# Mutating a minibinder against a Bacteroidota protein

The target is the Type I restriction enzyme R protein N-terminal domain-containing protein from Bacteroidota.

Target sequence: MITLNLPQYPIKVTKRDGRTVVFDELRRKYVALTPEEWVRQHFVHYLVTHKHYPPGLVANEISLMLNGTAKRCDTVVYDRQARPRVIVEYKAPHIEITQKVFAQISRYNMVLRVDYLIVSNGLQHYCCRMDYETNSCKFLPDIPEYGEIL

Starting binder sequence: MSKQAKEFLEVFGDELTPEDKEALKELDKHGVFAKDITEEKRMEIIKKAKKEAIKSAKSEEEEINLLLYQQLILFFFQIFQAMKNGYKYKNKNQ

The two are predicted to dock like this:
């Protein structure tokens, strides 16, 4: 697998029925291993281990209903009142996160009005704090600690 | 149209609908994209443009759409400026 710009983690990979699968500890099941799934599994481990996100408040491949809009999200992080605060969207490592790519992802997600949007291909990581009063975002220099998003 | 709005269109034009482009022109007319204003002043101008879009709407549906088009343009412009100005991700391997 490609070397990511993320720490290495003890990710469980095996073969089932001739297909390579990876264990998702949040969903507690094996899922197909794709380049994007490799990014997701590393990024989720990074959030939990390095940024202290409680695993019980992080969910993979979940649908949100916010502001009259339903959307499947790659990863959602909740606050302690079970309200969605962060959306993370992933791309495979070979897909560069250009201005156009980030803008397209932002268009799709801004209607959900969460506080933070994170986009990662495992090599490039972008975090925006959303400002809905001005309809803008501010790029942060790093992924925030869980305590900072409250 | 301002120079800043023209530069924005060179990058994002293919991603914009005709309605998005109308919102861009309206925001540009208010001076949202002006180079030499503070962010506080820019925010004040944005609030004015939002209020005028609300006043001009003939229905609740039109109001929602006008505000969504403005919202899209403002987010794209913020992305354009931040990534143009050298936002860089840090090495996380350590």
């Amino acid at each position: 697998m490609i070397t990511l710009n993320l720490p290495q983690y003890p990710i469980k990979v095996t073969k089932r029925d001739g297909r390579t699968v990876v264990f998702d500890e949040l969903r507690r099941k094996y899922v197909a291993l794709t380049p994007e799934e490799w990014v997701r599994q590393h990024f989720v481990h990074y959030l939990v281990t390095h940024k202290h996100y409680p695993p019980g408040l992080v969910a993979n491949e979940i649908s949100l209903m916010l502001n009259g809009t339903a959307k499947r999200c790659d990863t959602v992080v909740y606050d302690r009142q079970a309200r969605p605060r962060v959306i993370v969207e992933y791309k495979a490592p070979h897909i560069e996160i250009t201005q156009k790519v980030f803008a397209q992802i932002s268009r799709y997600n801004m209607v959900l009005r969460v506080d933070y949007l994170i986009v990662s291909n495992g090599l490039q990581h972008y975090c925006c704090r959303m400002d809905y009063e001005t309809n803008s975002c501010k790029f942060l220099p790093d992924i925030p600690e869980y305590g900072e998003i409250l | 149209m301002s120079k800043q709005a023209k530069e924005f269109l060179e990058v994002f034009g293919d991603e914009l609908t005709p309605e998005d482009k109308e919102a861009l022109k309206e925001l540009d007319k208010h001076g949202v994209f002006a180079k030499d204003i503070t962010e506080e002043k820019r925010m004040e101008i944005i609030k004015k443009a939002k209020k005028e879009a609300i006043k001009s709407a003939k229905s609740e549906e039109e109001e929602i759409n006008l505000l969504l088009y403005q919202q899209l343009i403002l987010f794209f412009f913020q992305i354009f400026q931040a990534m143009k100005n050298g936002y860089k991700y840090k090495n996380k391997n350590q």

Every structure and every effect on binding described here is a computational prediction, not a measurement.

## 1. M43Q

The mutation is M43Q, in binder helix 3, and the predicted hold on the target is neither tighter nor looser. Neither the starting design nor the variant can be placed reliably on the target, so there are no contacts to compare. Trading a greasy thioether for a polar amide makes no evident difference, and M43 stays.

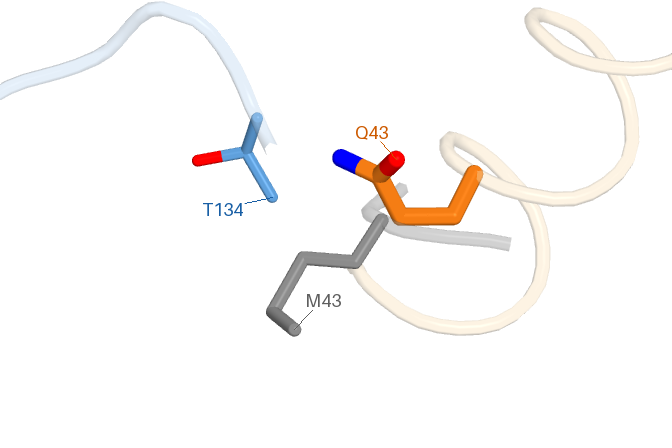
Binder mutation M43Q near target T134, with the old side chain in gray, the new one in orange and the target residue in blue. Here and below, any dashes link polar atoms that lie close in one sampled model; a bond that most other predictions lack is treated as absent in the text.

## 2. D20M

For D20M, in binder helix 2, the computed verdict is detrimental. A short, negatively charged side chain gives way to a long, flexible hydrophobic one. The binding mode is uncertain both before and after, so contacts cannot tell us whether charge or size matters. The starting design remains the best so far.

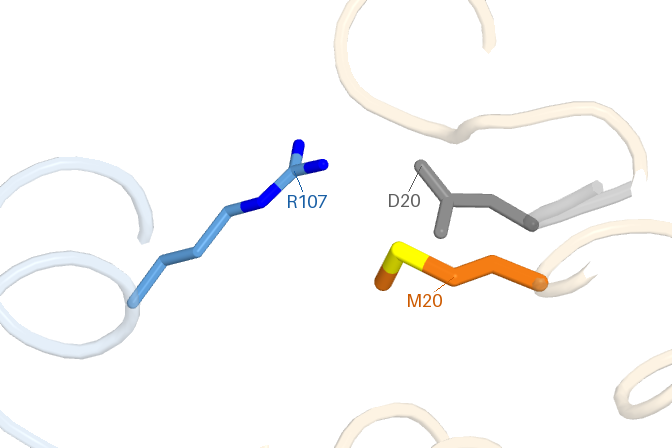
Binder mutation D20M, shown with target R107.

## 3. D20L

When D20L is modeled, the complex is destabilized relative to the starting design. Leucine is branched and less flexible than methionine, yet it too fails to give a well-defined complex. Together these variants suggest that hydrophobic bulk is unwelcome at position 20, although there are no contacts to confirm it. The leucine is not kept.

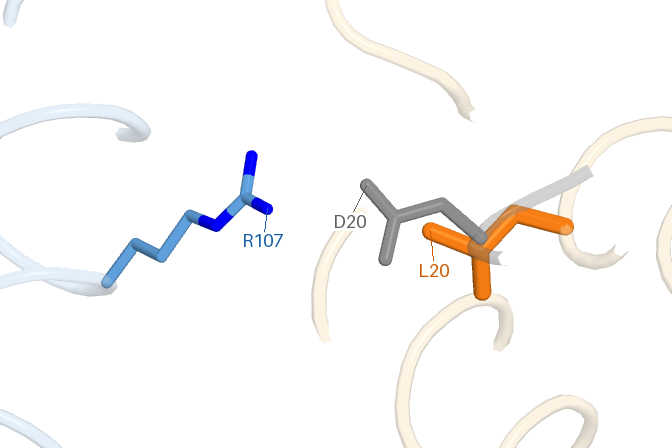
Binder mutation D20L, shown with target R107.

## 4. K92E

With K92E in the binder's C-terminal loop, the target is expected to find an essentially unchanged partner. Reversing a charge can matter greatly beside a charged surface, but here the docking is unresolved with either residue, and nothing points to a preference. K92 stays.

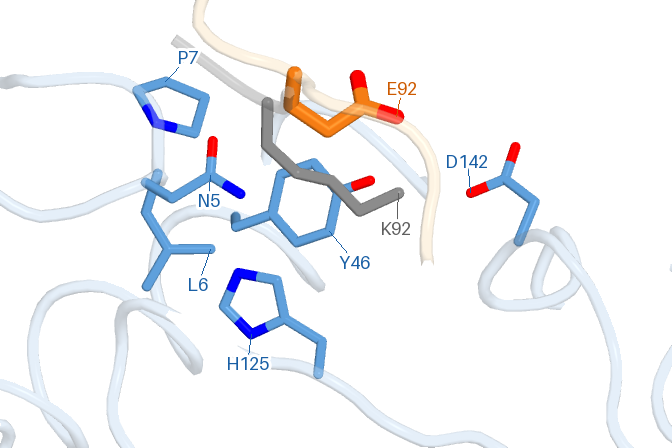
Binder mutation K92E, with target N5, L6, P7, Y46, H125 and D142.

## 5. L72F

Predicted binding strength for L72F, in binder helix 4, is higher than for the starting design. With leucine the binder has no dependable position on the target. With phenylalanine it settles into a defined one, the ring lying against S106, R107 and M110 on a target helix.

An aromatic ring offers a broader, more rigid face than leucine, well suited to a methionine and the long stem of an arginine. That fit plausibly helps anchor helix 4. L72F is carried forward as the best design so far.

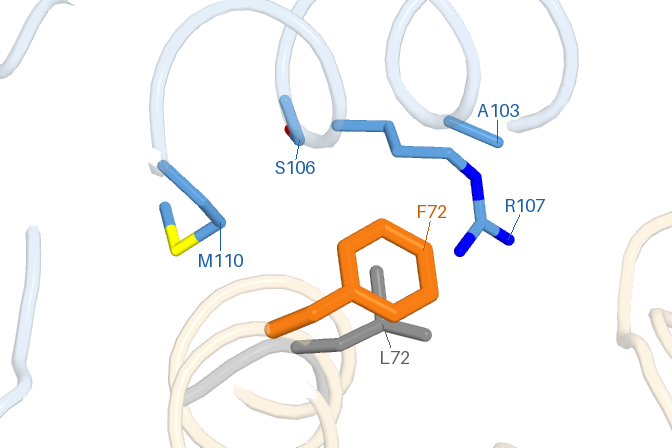
Binder mutation L72F, with target A103, S106, R107 and M110.

## 6. F76L

The change is F76L, a turn further along helix 4, and the modeled grip on the target is about the same. Both side chains touch target A103. Elsewhere, binder helix 1 gains contacts, with V11 meeting target Q99 and F12 meeting target A103, while binder R42 loses its hydrogen bonds to the backbone of target T134 and N135. The gains and losses may roughly cancel. The best design so far still carries L72F alone.

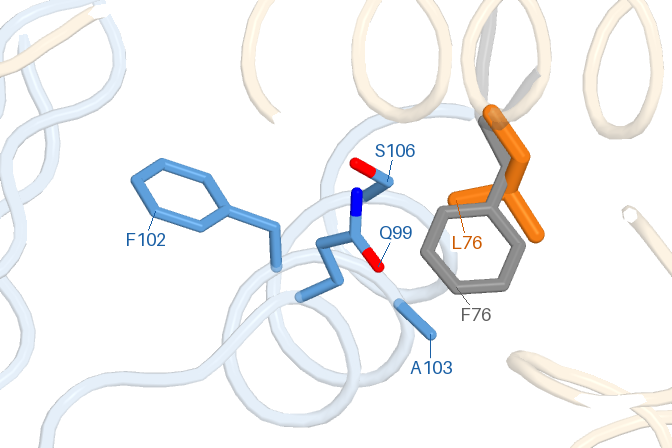
Binder mutation F76L, with target Q99, F102, A103 and S106.

## 7. I46A

The prediction for I46A, in binder helix 3, is strongly detrimental. I46 only grazes target T134 and N135, yet with alanine the binder no longer has a reliable placement. Such light contact does not explain so large a loss. Perhaps the isoleucine braces the binder's own helices, and trimming it to a methyl group leaves the binding face poorly supported. I46 is retained.

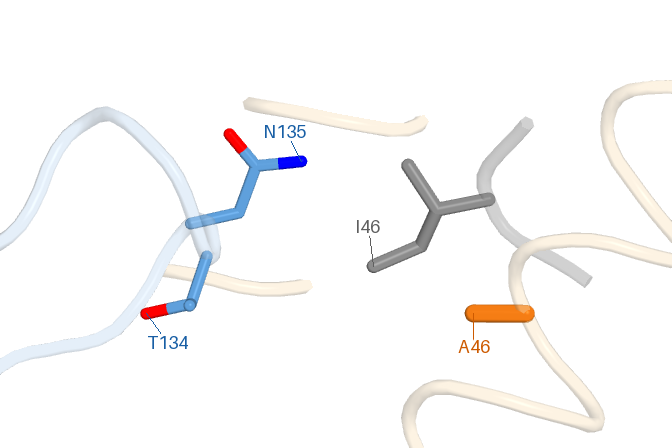
Binder mutation I46A, with target T134 and N135.

## 8. D20A

Modeling D20A on the L72F design stabilizes the complex. Binder D20 forms a salt bridge with target R107, whereas alanine makes no lasting contact with the target. Binder E15 now pairs with R107 instead, giving up its contact with target K100. Helix 4 also adjusts: binder Y69 meets target M110 as binder Q71 and F75 leave it, and Q71 comes to rest on target Y132.

The benefit therefore looks indirect, with E15 perhaps the better partner for the arginine. Methionine and leucine also remove the charge but fare worse, so small size may matter, although they were tried without L72F. The best design so far is now L72F+D20A.

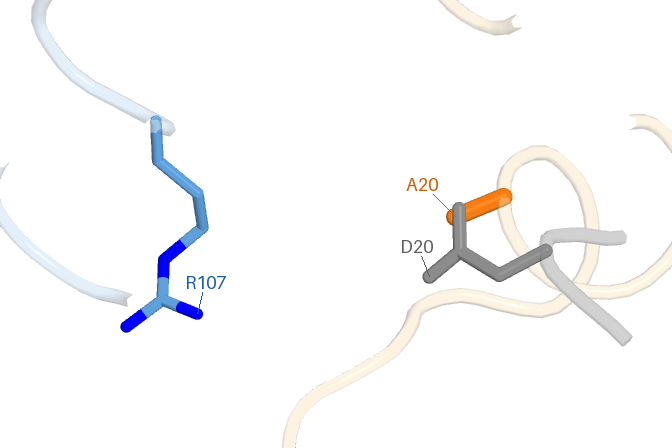
Binder mutation D20A, shown with target R107.

## 9. L74Q

If L74Q is built into helix 4, the target is predicted to find the binder a far looser partner. L74 leans against target N135, and with glutamine the binding mode becomes uncertain. An amide might seem a natural neighbor for asparagine, but it is costly to bury unless its hydrogen bonds line up. Leucine probably provides nonpolar packing, possibly within the binder as well, and it stays.

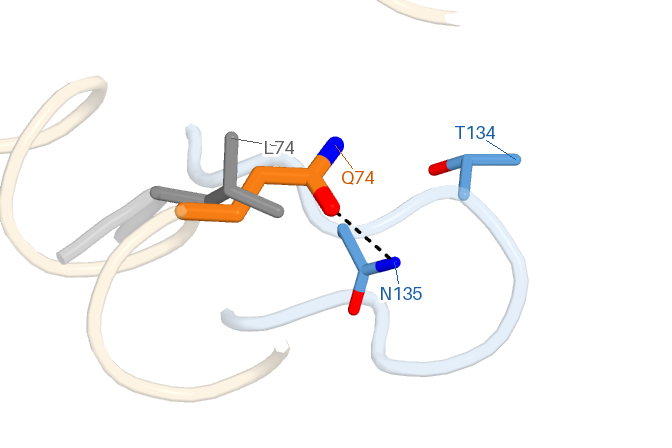
Binder mutation L74Q, with target T134 and N135.

## 10. F75Y

Computed binding for F75Y is far weaker than for the best design so far. From helix 4, F75 nestles against target M130, D131, Y132, N135 and S136, where two strands and their connecting loop come together. The tyrosine variant yields no trustworthy complex.

The only addition is a hydroxyl at the tip of the ring. The likely reading is that this site has no room for it, or no partner to replace the water it must shed. F75 is kept.

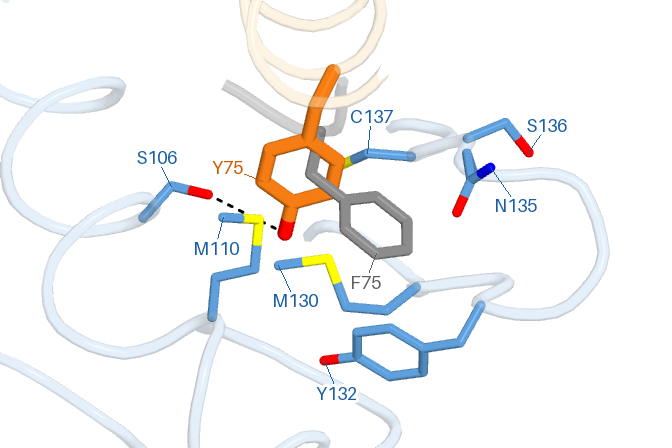
Binder mutation F75Y, with target S106, M110, M130, Y132, N135, S136 and C137.

## 11. F76L

The mutation is F76L again, now on L72F+D20A, and the predicted hold on the target is much tighter. In this background F76 touches target F102 and A103, while leucine touches only F102. Binder F12 takes up the contact with A103, binder E15 regains target K100, and a backbone hydrogen bond links binder F80 with target Q99. Binder M83 loses its contact with target I97.

The smaller side chain may let helices 1 and 4 seat better against the target helix. When the same mutation was neutral, it cost binder R42 its hydrogen bonds. Here they survive, which could account for the difference. L72F+D20A+F76L becomes the best design so far.

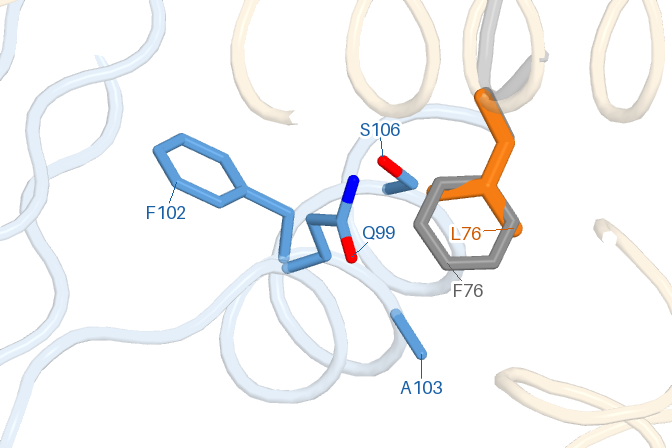
Binder mutation F76L, drawn beside target Q99, F102, A103 and S106.

## 12. N91H

N91H, in the binder's C-terminal loop, is computed to be inconsequential. Asparagine just brushes target N5 and H125, and the histidine ring rests more fully against both. The added contact brings no clear gain, perhaps because holding a terminal loop still costs about as much as the packing returns. N91 stays.

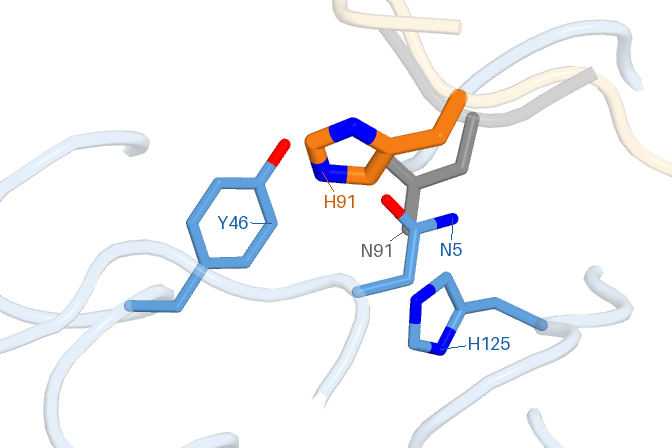
Binder mutation N91H, with target N5, Y46 and H125.

## 13. I79Q

When I79Q is modeled, the complex is severely destabilized. I79 projects from helix 4 onto target F102, C137 and F139, a hydrophobic patch where a helix meets a strand. With glutamine, the binder can no longer be placed with any certainty. These nonpolar side chains offer an amide little hydrogen bonding, so the variant probably loses good packing and pays to bury a polar group. I79 is retained.

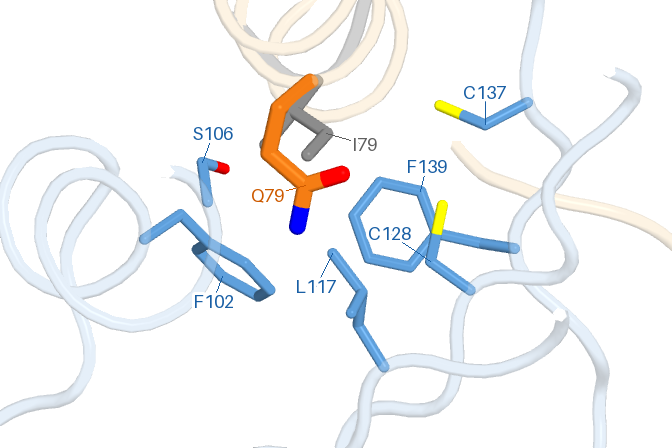
Binder mutation I79Q, laid onto the earlier design's pose, with target F102, S106, L117, C128, C137 and F139.

## 14. Q71M

With Q71M in helix 4, the target is expected to find a much looser partner. Q71 hydrogen-bonds to target R113 and lies against target Y132. Methionine preserves the contact with the tyrosine but loses the hydrogen bond. Its sulfur is a poor substitute for an amide oxygen beside arginine, which suggests that the polar interaction is what counts here. Q71 stays.

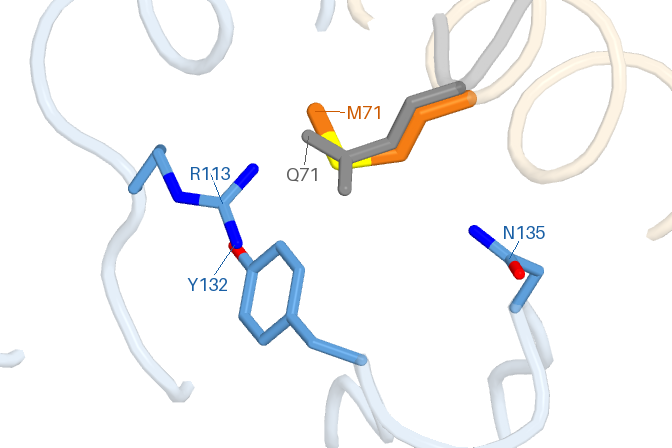
Binder mutation Q71M, with target R113, Y132 and N135.

## 15. R42S

Predicted binding strength for R42S is lower than for the best design so far. R42 reaches from helix 3 to hydrogen-bond with the backbone of target T134 and N135. Serine, presumably too short to span the gap, makes no persistent contact. Binder Q71 gains a hydrogen bond to target N135, but this apparently does not compensate, and R42 is kept.

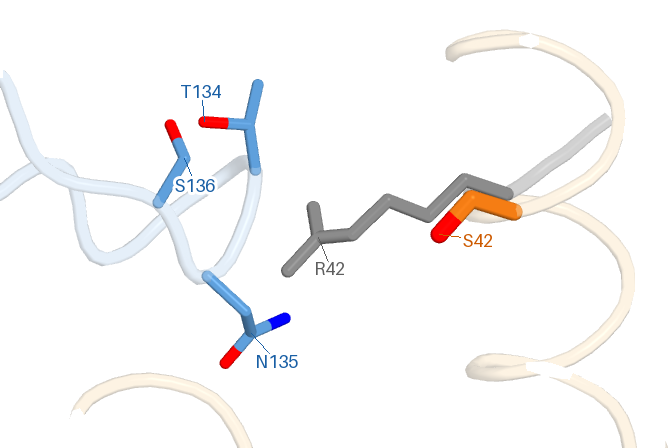
Binder mutation R42S, with target T134, N135 and S136.

## The best design overall

L72F+D20A+F76L is the best design of the series. It has a well-defined modeled interface and is predicted to bind far better than the starting design.

Final sequence: MSKQAKEFLEVFGDELTPEAKEALKELDKHGVFAKDITEEKRMEIIKKAKKEAIKSAKSEEEEINLLLYQQFILFLFQIFQAMKNGYKYKNKNQ

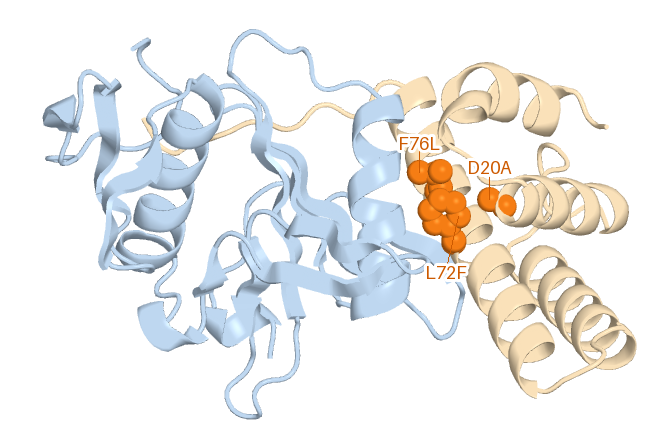
The whole final complex, with the target in pale blue, the binder in pale orange and the side chains from L72F+D20A+F76L as orange spheres.

## What this target wants from a binder

The predictions favor a largely hydrophobic face on binder helix 4, with each side chain matched to its site. Phenylalanine at 72 suits target S106, R107 and M110, and phenylalanine at 75 suits the strands and loop around target Y132. Isoleucine at 79 covers target F102, C137 and F139, and leucine at 74 lies beside target N135. At 76, leucine outperforms phenylalanine, but only once alanine occupies position 20, so a neutral mutation can deserve another try after the interface shifts.

Around that core, the models favor polar groups with the reach to meet specific partners: binder Q71 for target R113, and binder R42 for the backbone of target T134 and N135. They also favor alanine at binder position 20, which appears to leave target R107 to binder E15, and isoleucine at 46, possibly for internal support. The mutations tried at binder positions 43, 91 and 92 make little difference, though 43 and 92 were tested only before the binder had a defined placement.

On the binder, the predictions argue against glutamine at 74 or 79, a hydroxyl on the ring at 75, loss of the hydrogen bond at 71, shortened side chains at 42 or 46 and, at least in the starting background, hydrophobic bulk at 20.